Interviewer: The target is a DUF1642 domain-containing protein.

Target sequence: MKTQDIKFLNELQEELKTQTNDGNAAPVFWVIRQYEDQITDSDFGEKTLYAHSDGDCSEFKTLEDLRLFLDEELDSIEHYETLDEAFDIILADYNDSGYFYRYDAISVGVIQPDTLFLTKKEAQQHIENNRHHYNSTAHTYAMTAWRSRVVERLWDILGTADFSMLKEEK

Starting binder sequence: SEEEREEILRRLLAYYNPYGYSPVESSEEDGNFYFLFESEDNYLHVIKRPSGRLEIERFPKWLR

Backbone model:
Amino acid sequence: MKTQDIKFLNELQEELKTQTNDGNAAPVFWVIRQYEDQITDSDFGEKTLYAHSDGDCSEFKTLEDLRLFLDEELDSIEHYETLDEAFDIILADYNDSGYFYRYDAISVGVIQPDTLFLTKKEAQQHIENNRHHYNSTAHTYAMTAWRSRVVERLWDILGTADFSMLKEEK
Amino acid sequence: SEEEREEILRRLLAYYNPYGYSPVESSEEDGNFYFLFESEDNYLHVIKRPSGRLEIERFPKWLR
Repeated sequence: MKTQDIKFLNELQEELKTQTNDGNAAPVFWVIRQYEDQITDSDFGEKTLYAHSDGDCSEFKTLEDLRLFLDEELDSIEHYETLDEAFDIILADYNDSGYFYRYDAISVGVIQPDTLFLTKKEAQQHIENNRHHYNSTAHTYAMTAWRSRVVERLWDILGTADFSMLKEEK
Repeated sequence: SEEEREEILRRLLAYYNPYGYSPVESSEEDGNFYFLFESEDNYLHVIKRPSGRLEIERFPKWLR
């Protein structure tokens, strides 16, 4: 076995032993989870979403966000101190295009498709290397491989193996 | 209660059914209500806390 393969196995074992498992997932694997706002019509909305979408999506979290977006052309909107007040006016008088939106929303935890990693470190590196693909809430999420006896056996073996006993190839 | 749970289920389903979700199961434990919905590609798991707060998670079916 090559020296670099033995090193890899030792590093993998160390990661599996030391990584923080946010729950008791066993056998563990890792995905990417992020929170995404989902529009809801129910009484269950926990916040209001204020947005403009004309192919480019802009979300307004503060009045300053909206004012920067509107520039000076809509300074004639008077008598508003909150995003709700501003959007009352915008939706009534300045939304002929239909690009401005106000919705009730709830934050939804979304497990990202095509993300499956064997270690927390690999999942963390994926977020760092792909930051533009994720929002600021993206994080690693531990899951259990309930249906995989092979993964269970593999993790058991890796958890107890002593790779210092392996012979390096000549 | 079961009556509360069924009312919440109807409200959730009314919103999510147009997006292709159907109810799979629901339960109550320690004052929480739990709902599982499924679509073609995803599950939607909803927990309603005693405070009234909803915790919602969407995940691909291949992860279950």

Designer: All the structures and binding outcomes here are computed rather than measured.

Interviewer: The first round mutates the binder from R to D at position 58 and R to W at 64. Does that retain, exceed or fall short of the starting design's binding?

Designer: R58, on strand 4, forms a salt bridge with target E36, packs against V110 and makes backbone hydrogen bonds with G109 and I111. R64, at the binder's tail, grazes target R147. Predicted binding falls far short, with no reliable pose. An aspartate could repel E36, but the tryptophan may share the blame.

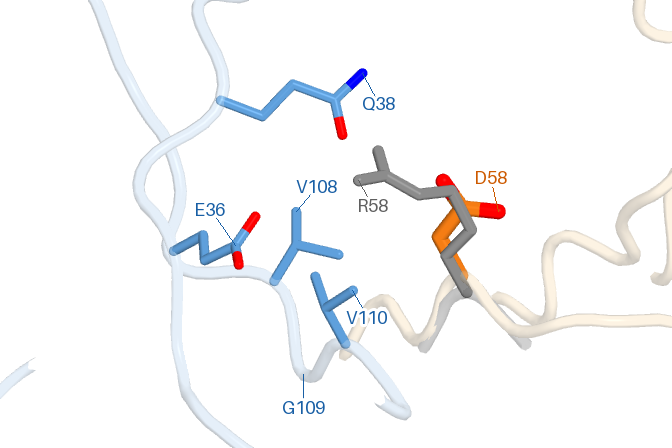
R to D at position 58, overlaid on the parent's pose near target E36 and V110, with the old side chain gray, the new one orange and target residues blue. Each close-up shows one of several predicted models, with close polar atoms joined by dashes; the text follows the consensus of the predictions, so the two can differ.

Interviewer: What about I to A at position 8 with K to F at 48? Worth it?

Designer: Neither I8, in helix 1, nor K48, on strand 3, has steady contact with the target. No change in binding is expected, so the parent stays. A8 remains out of contact and F48 only brushes target F44, probably too lightly to matter.

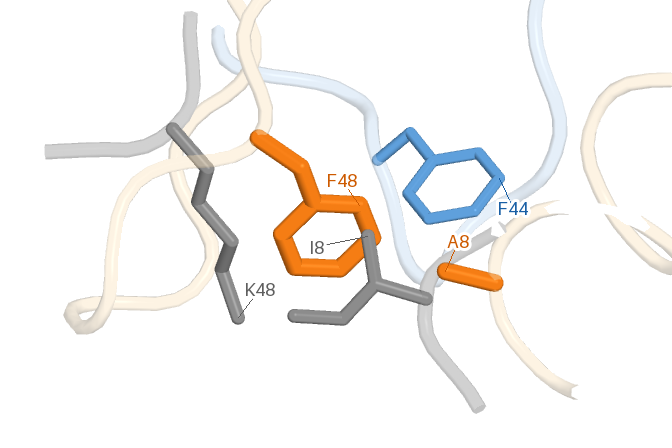
K to F at position 48 and I to A at 8, with target F44.

Interviewer: Suppose the parent acquires R to Q at position 64. Which way does binding move?

Designer: R64 has only its glancing contact with target R147. Predicted binding stays flat. Glutamine grazes the same residue, which suggests the positive charge contributes little here.

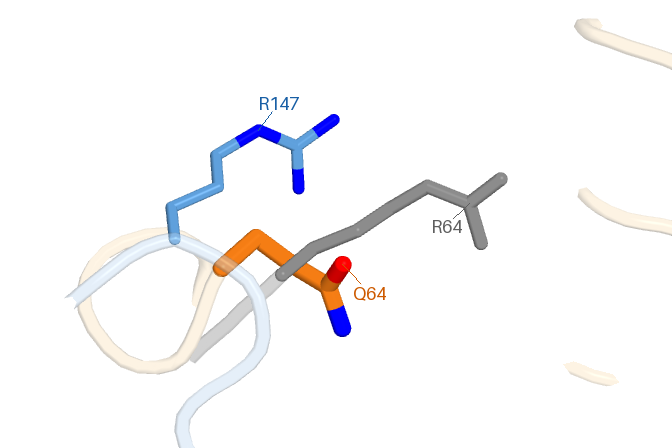
R to Q at position 64, with target R147.

Interviewer: Is Y to I at position 15 affinity-enhancing, affinity-reducing or neutral?

Designer: Y15, in helix 1, hydrogen-bonds to the backbone of target I39 and rests against T40 and D41. The mutation is predicted to enhance affinity, and this becomes the parent. Isoleucine gives up the hydrogen bond and packs against target D41 and F44. A compact, branched hydrophobic side chain may fit this surface better than a long aromatic one.

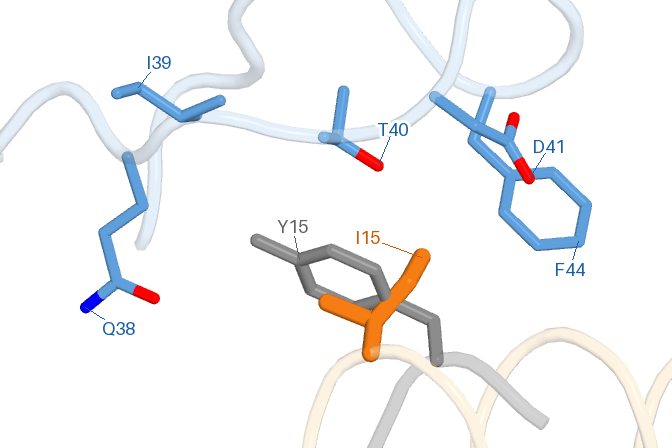
Y to I at position 15, with target I39, T40, D41 and F44.

Interviewer: Is I to V at position 56 bad news for binding?

Designer: I56, on strand 4, packs against target I106 and V108, and its backbone hydrogen-bonds with G109. The prediction is neither good nor bad, so the parent is unchanged. Valine loses I106 but keeps the rest. Both side chains are beta-branched and suit a strand, which may explain the tolerance.

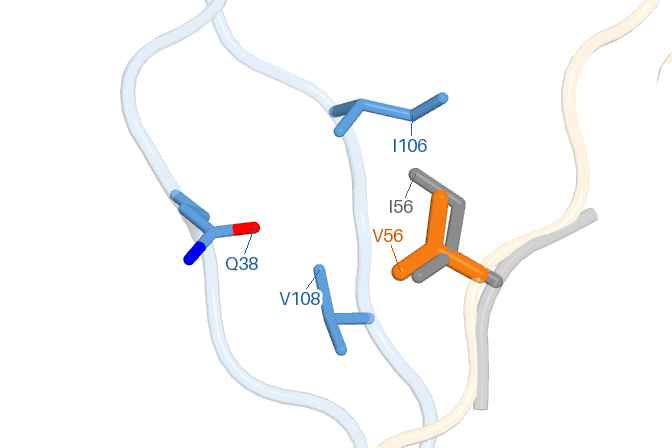
I to V at position 56, with target I106 and V108.

Interviewer: Does R to K at position 53, with F to L at 59, compromise recognition of the target?

Designer: Both are on strand 4, where R53 just reaches target E46 and F59 lies against I111. Predicted recognition is unaffected, and neither mutation is kept. The contacts stay the same, presumably because lysine preserves the charge and leucine still offers a hydrophobic surface.

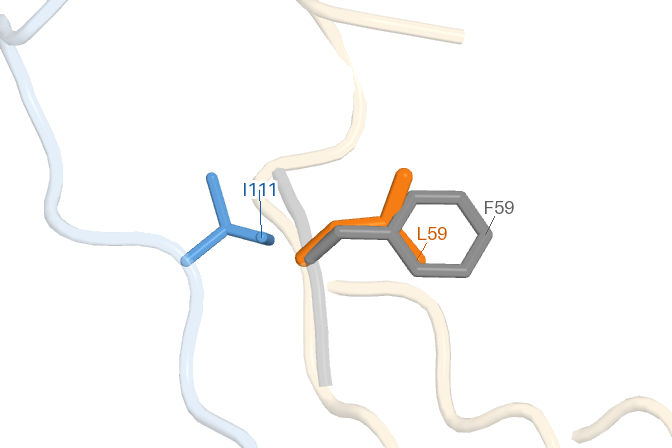
F to L at position 59, with target I111.

Interviewer: How does I to Y at position 56, with F to I at 59, compare with the parent?

Designer: I56 sits against target I106 and V108, and F59 against I111. The variant falls short in predicted binding, and its placement is uncertain. Tyrosine may be too bulky where isoleucine and valine fit, although the mutation at 59 could also contribute.

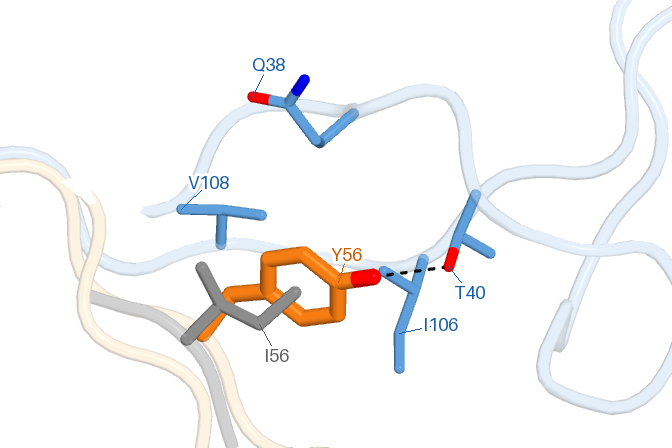
I to Y at position 56, with target I106 and V108.

Interviewer: Is I to L at position 8 worth making?

Designer: In this parent, I8 makes faint contact with target F44. Binding is expected to stay about the same, so I8 remains. Leucine does pack against F44, a reminder that an added contact need not bring a predicted gain.

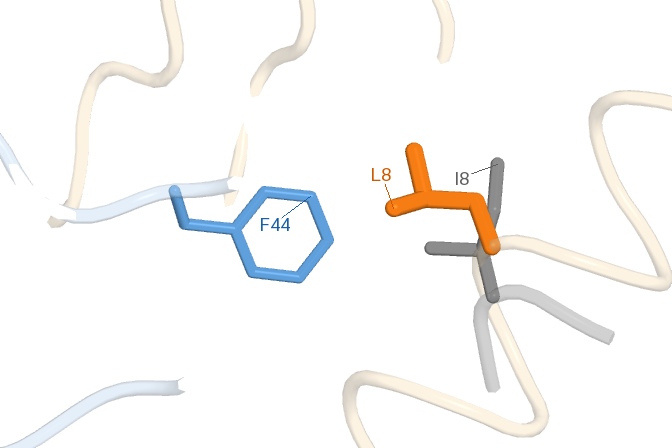
I to L at position 8, with target F44.

Interviewer: Imagine R to H at position 11, Y to E at 16 and R to K at 58. Where does binding go?

Designer: In helix 1, R11 forms salt bridges with target D41 and D43 and packs against D43 and F44, while Y16 skims Q38. R58 has its bridge to target E36 and its strand pairing. Binding is predicted to drop sharply, and no dependable pose emerges. Histidine is mostly uncharged and glutamate is negative, so the helix may suit the target's acidic loop less well. No single mutation can be blamed, though.

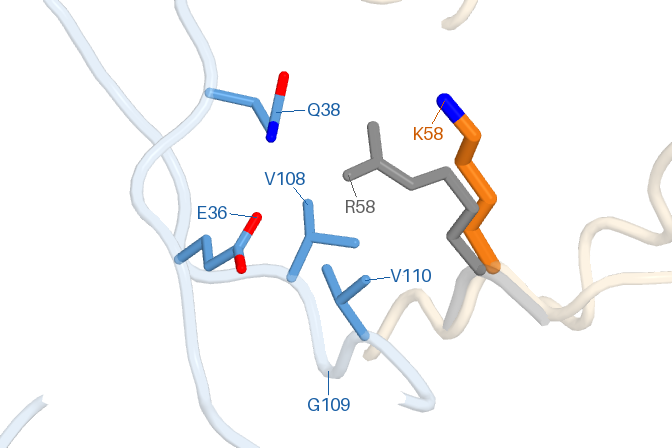
R to K at position 58, with target E36, Q38 and V110.

Interviewer: How would you classify R to H at position 58 with F to M at 59?

Designer: R58 reaches target E36 and V110, and F59 covers I111. The pair is predicted to reduce affinity, with no trustworthy pose to inspect. Changing these neighbours might disturb the strand's fit against the target, but the cause is unresolved.

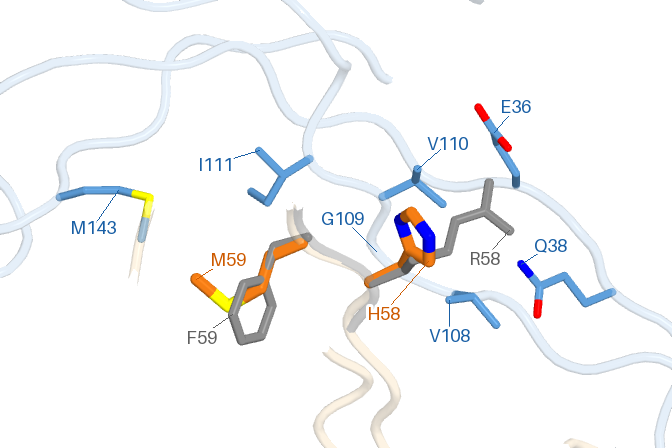
R to H at position 58 and F to M at 59, with target E36, V110 and I111.

Interviewer: Is R to A at position 11, with P to L at 60, bad news?

Designer: R11 engages target D41, D43 and F44, and P60, at the end of strand 4, packs against I111. It is very bad news for predicted binding, and the model cannot place the binder with confidence. Alanine cannot form salt bridges, and losing proline may loosen the backbone. Either could be responsible.

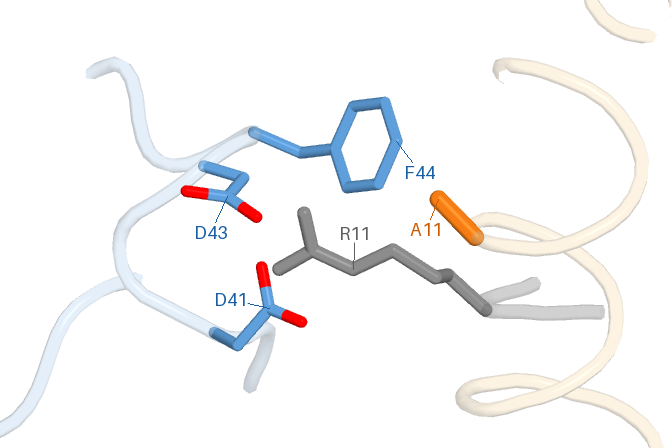
R to A at position 11, with target D41, D43 and F44.

Interviewer: Does H to D at position 45, with F to Y at 59, compromise recognition?

Designer: H45, on strand 3, makes no lasting contact with the target, and F59 rests on target I111. Predicted recognition improves, and both mutations pass into the new parent. D45 still stays clear of the target and Y59 still rests on I111, so the contacts explain neither the gain nor which mutation supplies it.

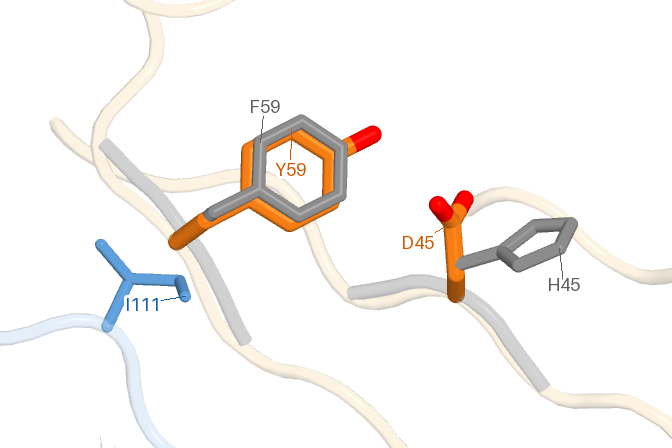
F to Y at position 59 and H to D at 45, with target I111.

Interviewer: Does R to N at position 11, with R to W at 64, match, beat or trail the parent?

Designer: R11 bridges to target D41 and D43 and leans on F44. R64 now makes a backbone hydrogen bond to target R147. The variant trails far behind in predicted binding. W64 keeps that bond, while N11 keeps only the F44 contact. The lost salt bridges are the likelier cause, but tryptophan also featured in the first round's drop and cannot be cleared.

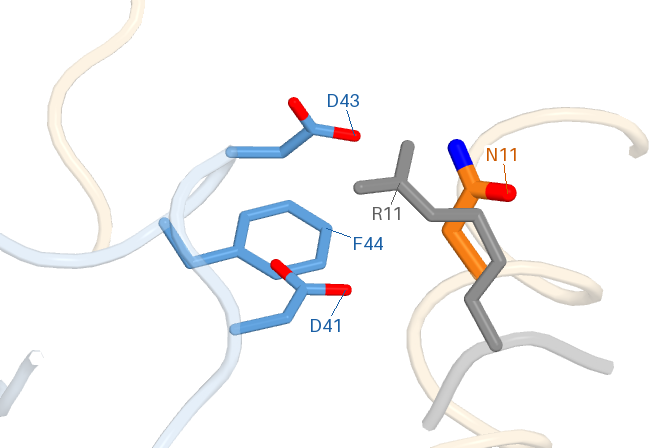
R to N at position 11, with target D41, D43 and F44.

Interviewer: Consider K to H at position 48, I to V at 56 and R to Q at 58. Worth it?

Designer: K48 has no steady partner, I56 packs against target I106 and V108, and R58 bridges to E36. Probably yes: a gain in binding is predicted, and all three carry forward. H48 packs against target F44, and V56 keeps isoleucine's contacts. Q58 trades the salt bridge for a hydrogen bond to target Q38, retaining the backbone pairing and V110 contact. So the E36 bridge appears dispensable. Valine alone was neutral earlier, which points tentatively to 48, 58 or the combination.

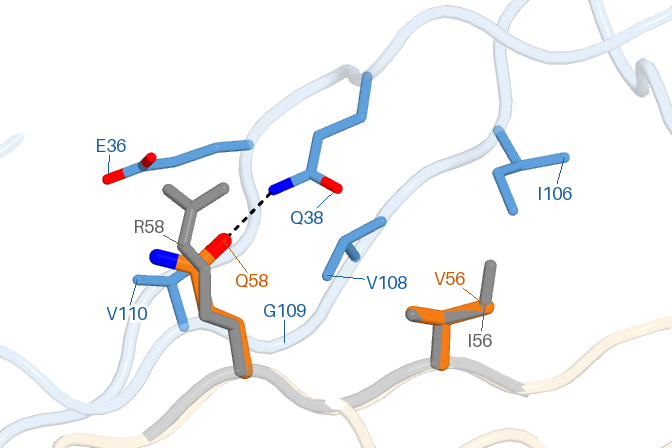
R to Q at position 58 and I to V at 56, with target E36, Q38, I106, V108 and V110.

Interviewer: If the parent takes R to K at position 11 and Y to R at 16, which way does binding move?

Designer: Here R11 bridges to target D43 and packs against it and F44, while Y16 barely reaches I106. Upward, by the prediction, making this the parent. K11 keeps the D43 bridge and packs against target D41. R16 hydrogen-bonds to and lies against target Q38, and the binder's I15 picks up target I39. Keeping the charge while adding a polar contact plausibly helps, though the mutations' shares are unknown.

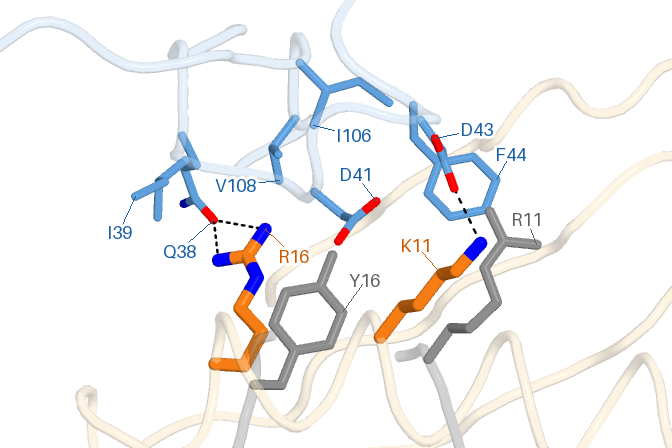
R to K at position 11 and Y to R at 16, with target Q38, D41, D43 and F44.

Interviewer: Classify I to F at position 15 with E to K at 57.

Designer: I15 packs against target I39, T40 and D41. E57, on strand 4, forms a salt bridge with target R33 and touches G109. The pair is predicted to be strongly affinity-reducing, so the parent stands. F15 keeps the same partners, but K57 loses the bridge and only grazes target V108, G109 and Y141. Elsewhere, K11 gains target F44 as H48 loses it, and R16 stops packing against Q38 and bonds to the backbone of I39. Charge reversal near R33 is a likely culprit, though the larger ring may also shift the helix.

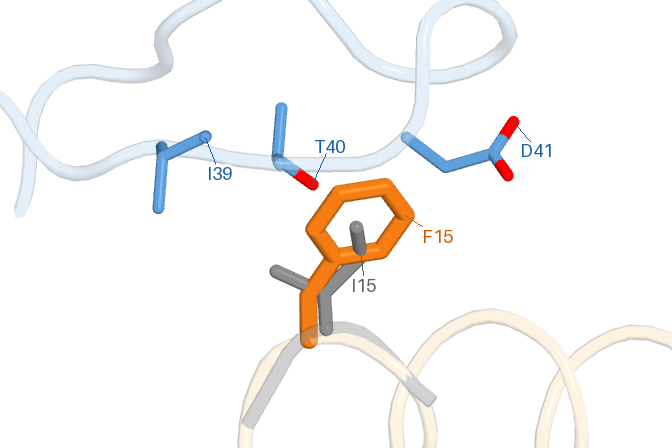
I to F at position 15, with target I39, T40 and D41.

Interviewer: Which design is best overall?

Designer: The parent from round 15, which carries K11, I15, R16, D45, H48, V56, Q58 and Y59. It has a confidently modelled interface and is predicted to bind far better than the start.

Final binder sequence: SEEEREEILRKLLAIRNPYGYSPVESSEEDGNFYFLFESEDNYLDVIHRPSGRLEVEQYPKWLR

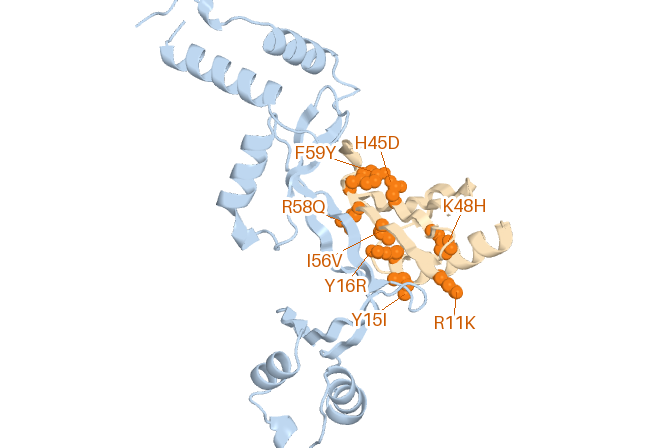
The whole final complex, with the target pale blue, the binder pale orange and side chains that differ from the start as orange spheres.

Interviewer: What does this target want from a binder?

Designer: The predictions favor a strand paired with the target's backbone at G109 and I111, through binder positions 56 and 58. They favor isoleucine or valine at 56 against target V108, glutamate at 57 facing R33, and glutamine at 58 reaching Q38. Tyrosine at 59 and proline at 60 cover target I111, while W62 and L63 extend the hydrophobic contact to target L116, F29 and M143.

In the helix, they favor lysine or arginine at 11 facing target D43, isoleucine at 15, and arginine at 16 beside target Q38. The binder's I8, L12, H48 and L54 gather around target F44, with position 8 tolerating different sizes.

The predictions argue against losing the positive charge at 11, reversing the charge at 57 or 58, and putting a bulky ring at 56. Those warnings all come from combined mutations, so each remains an inference.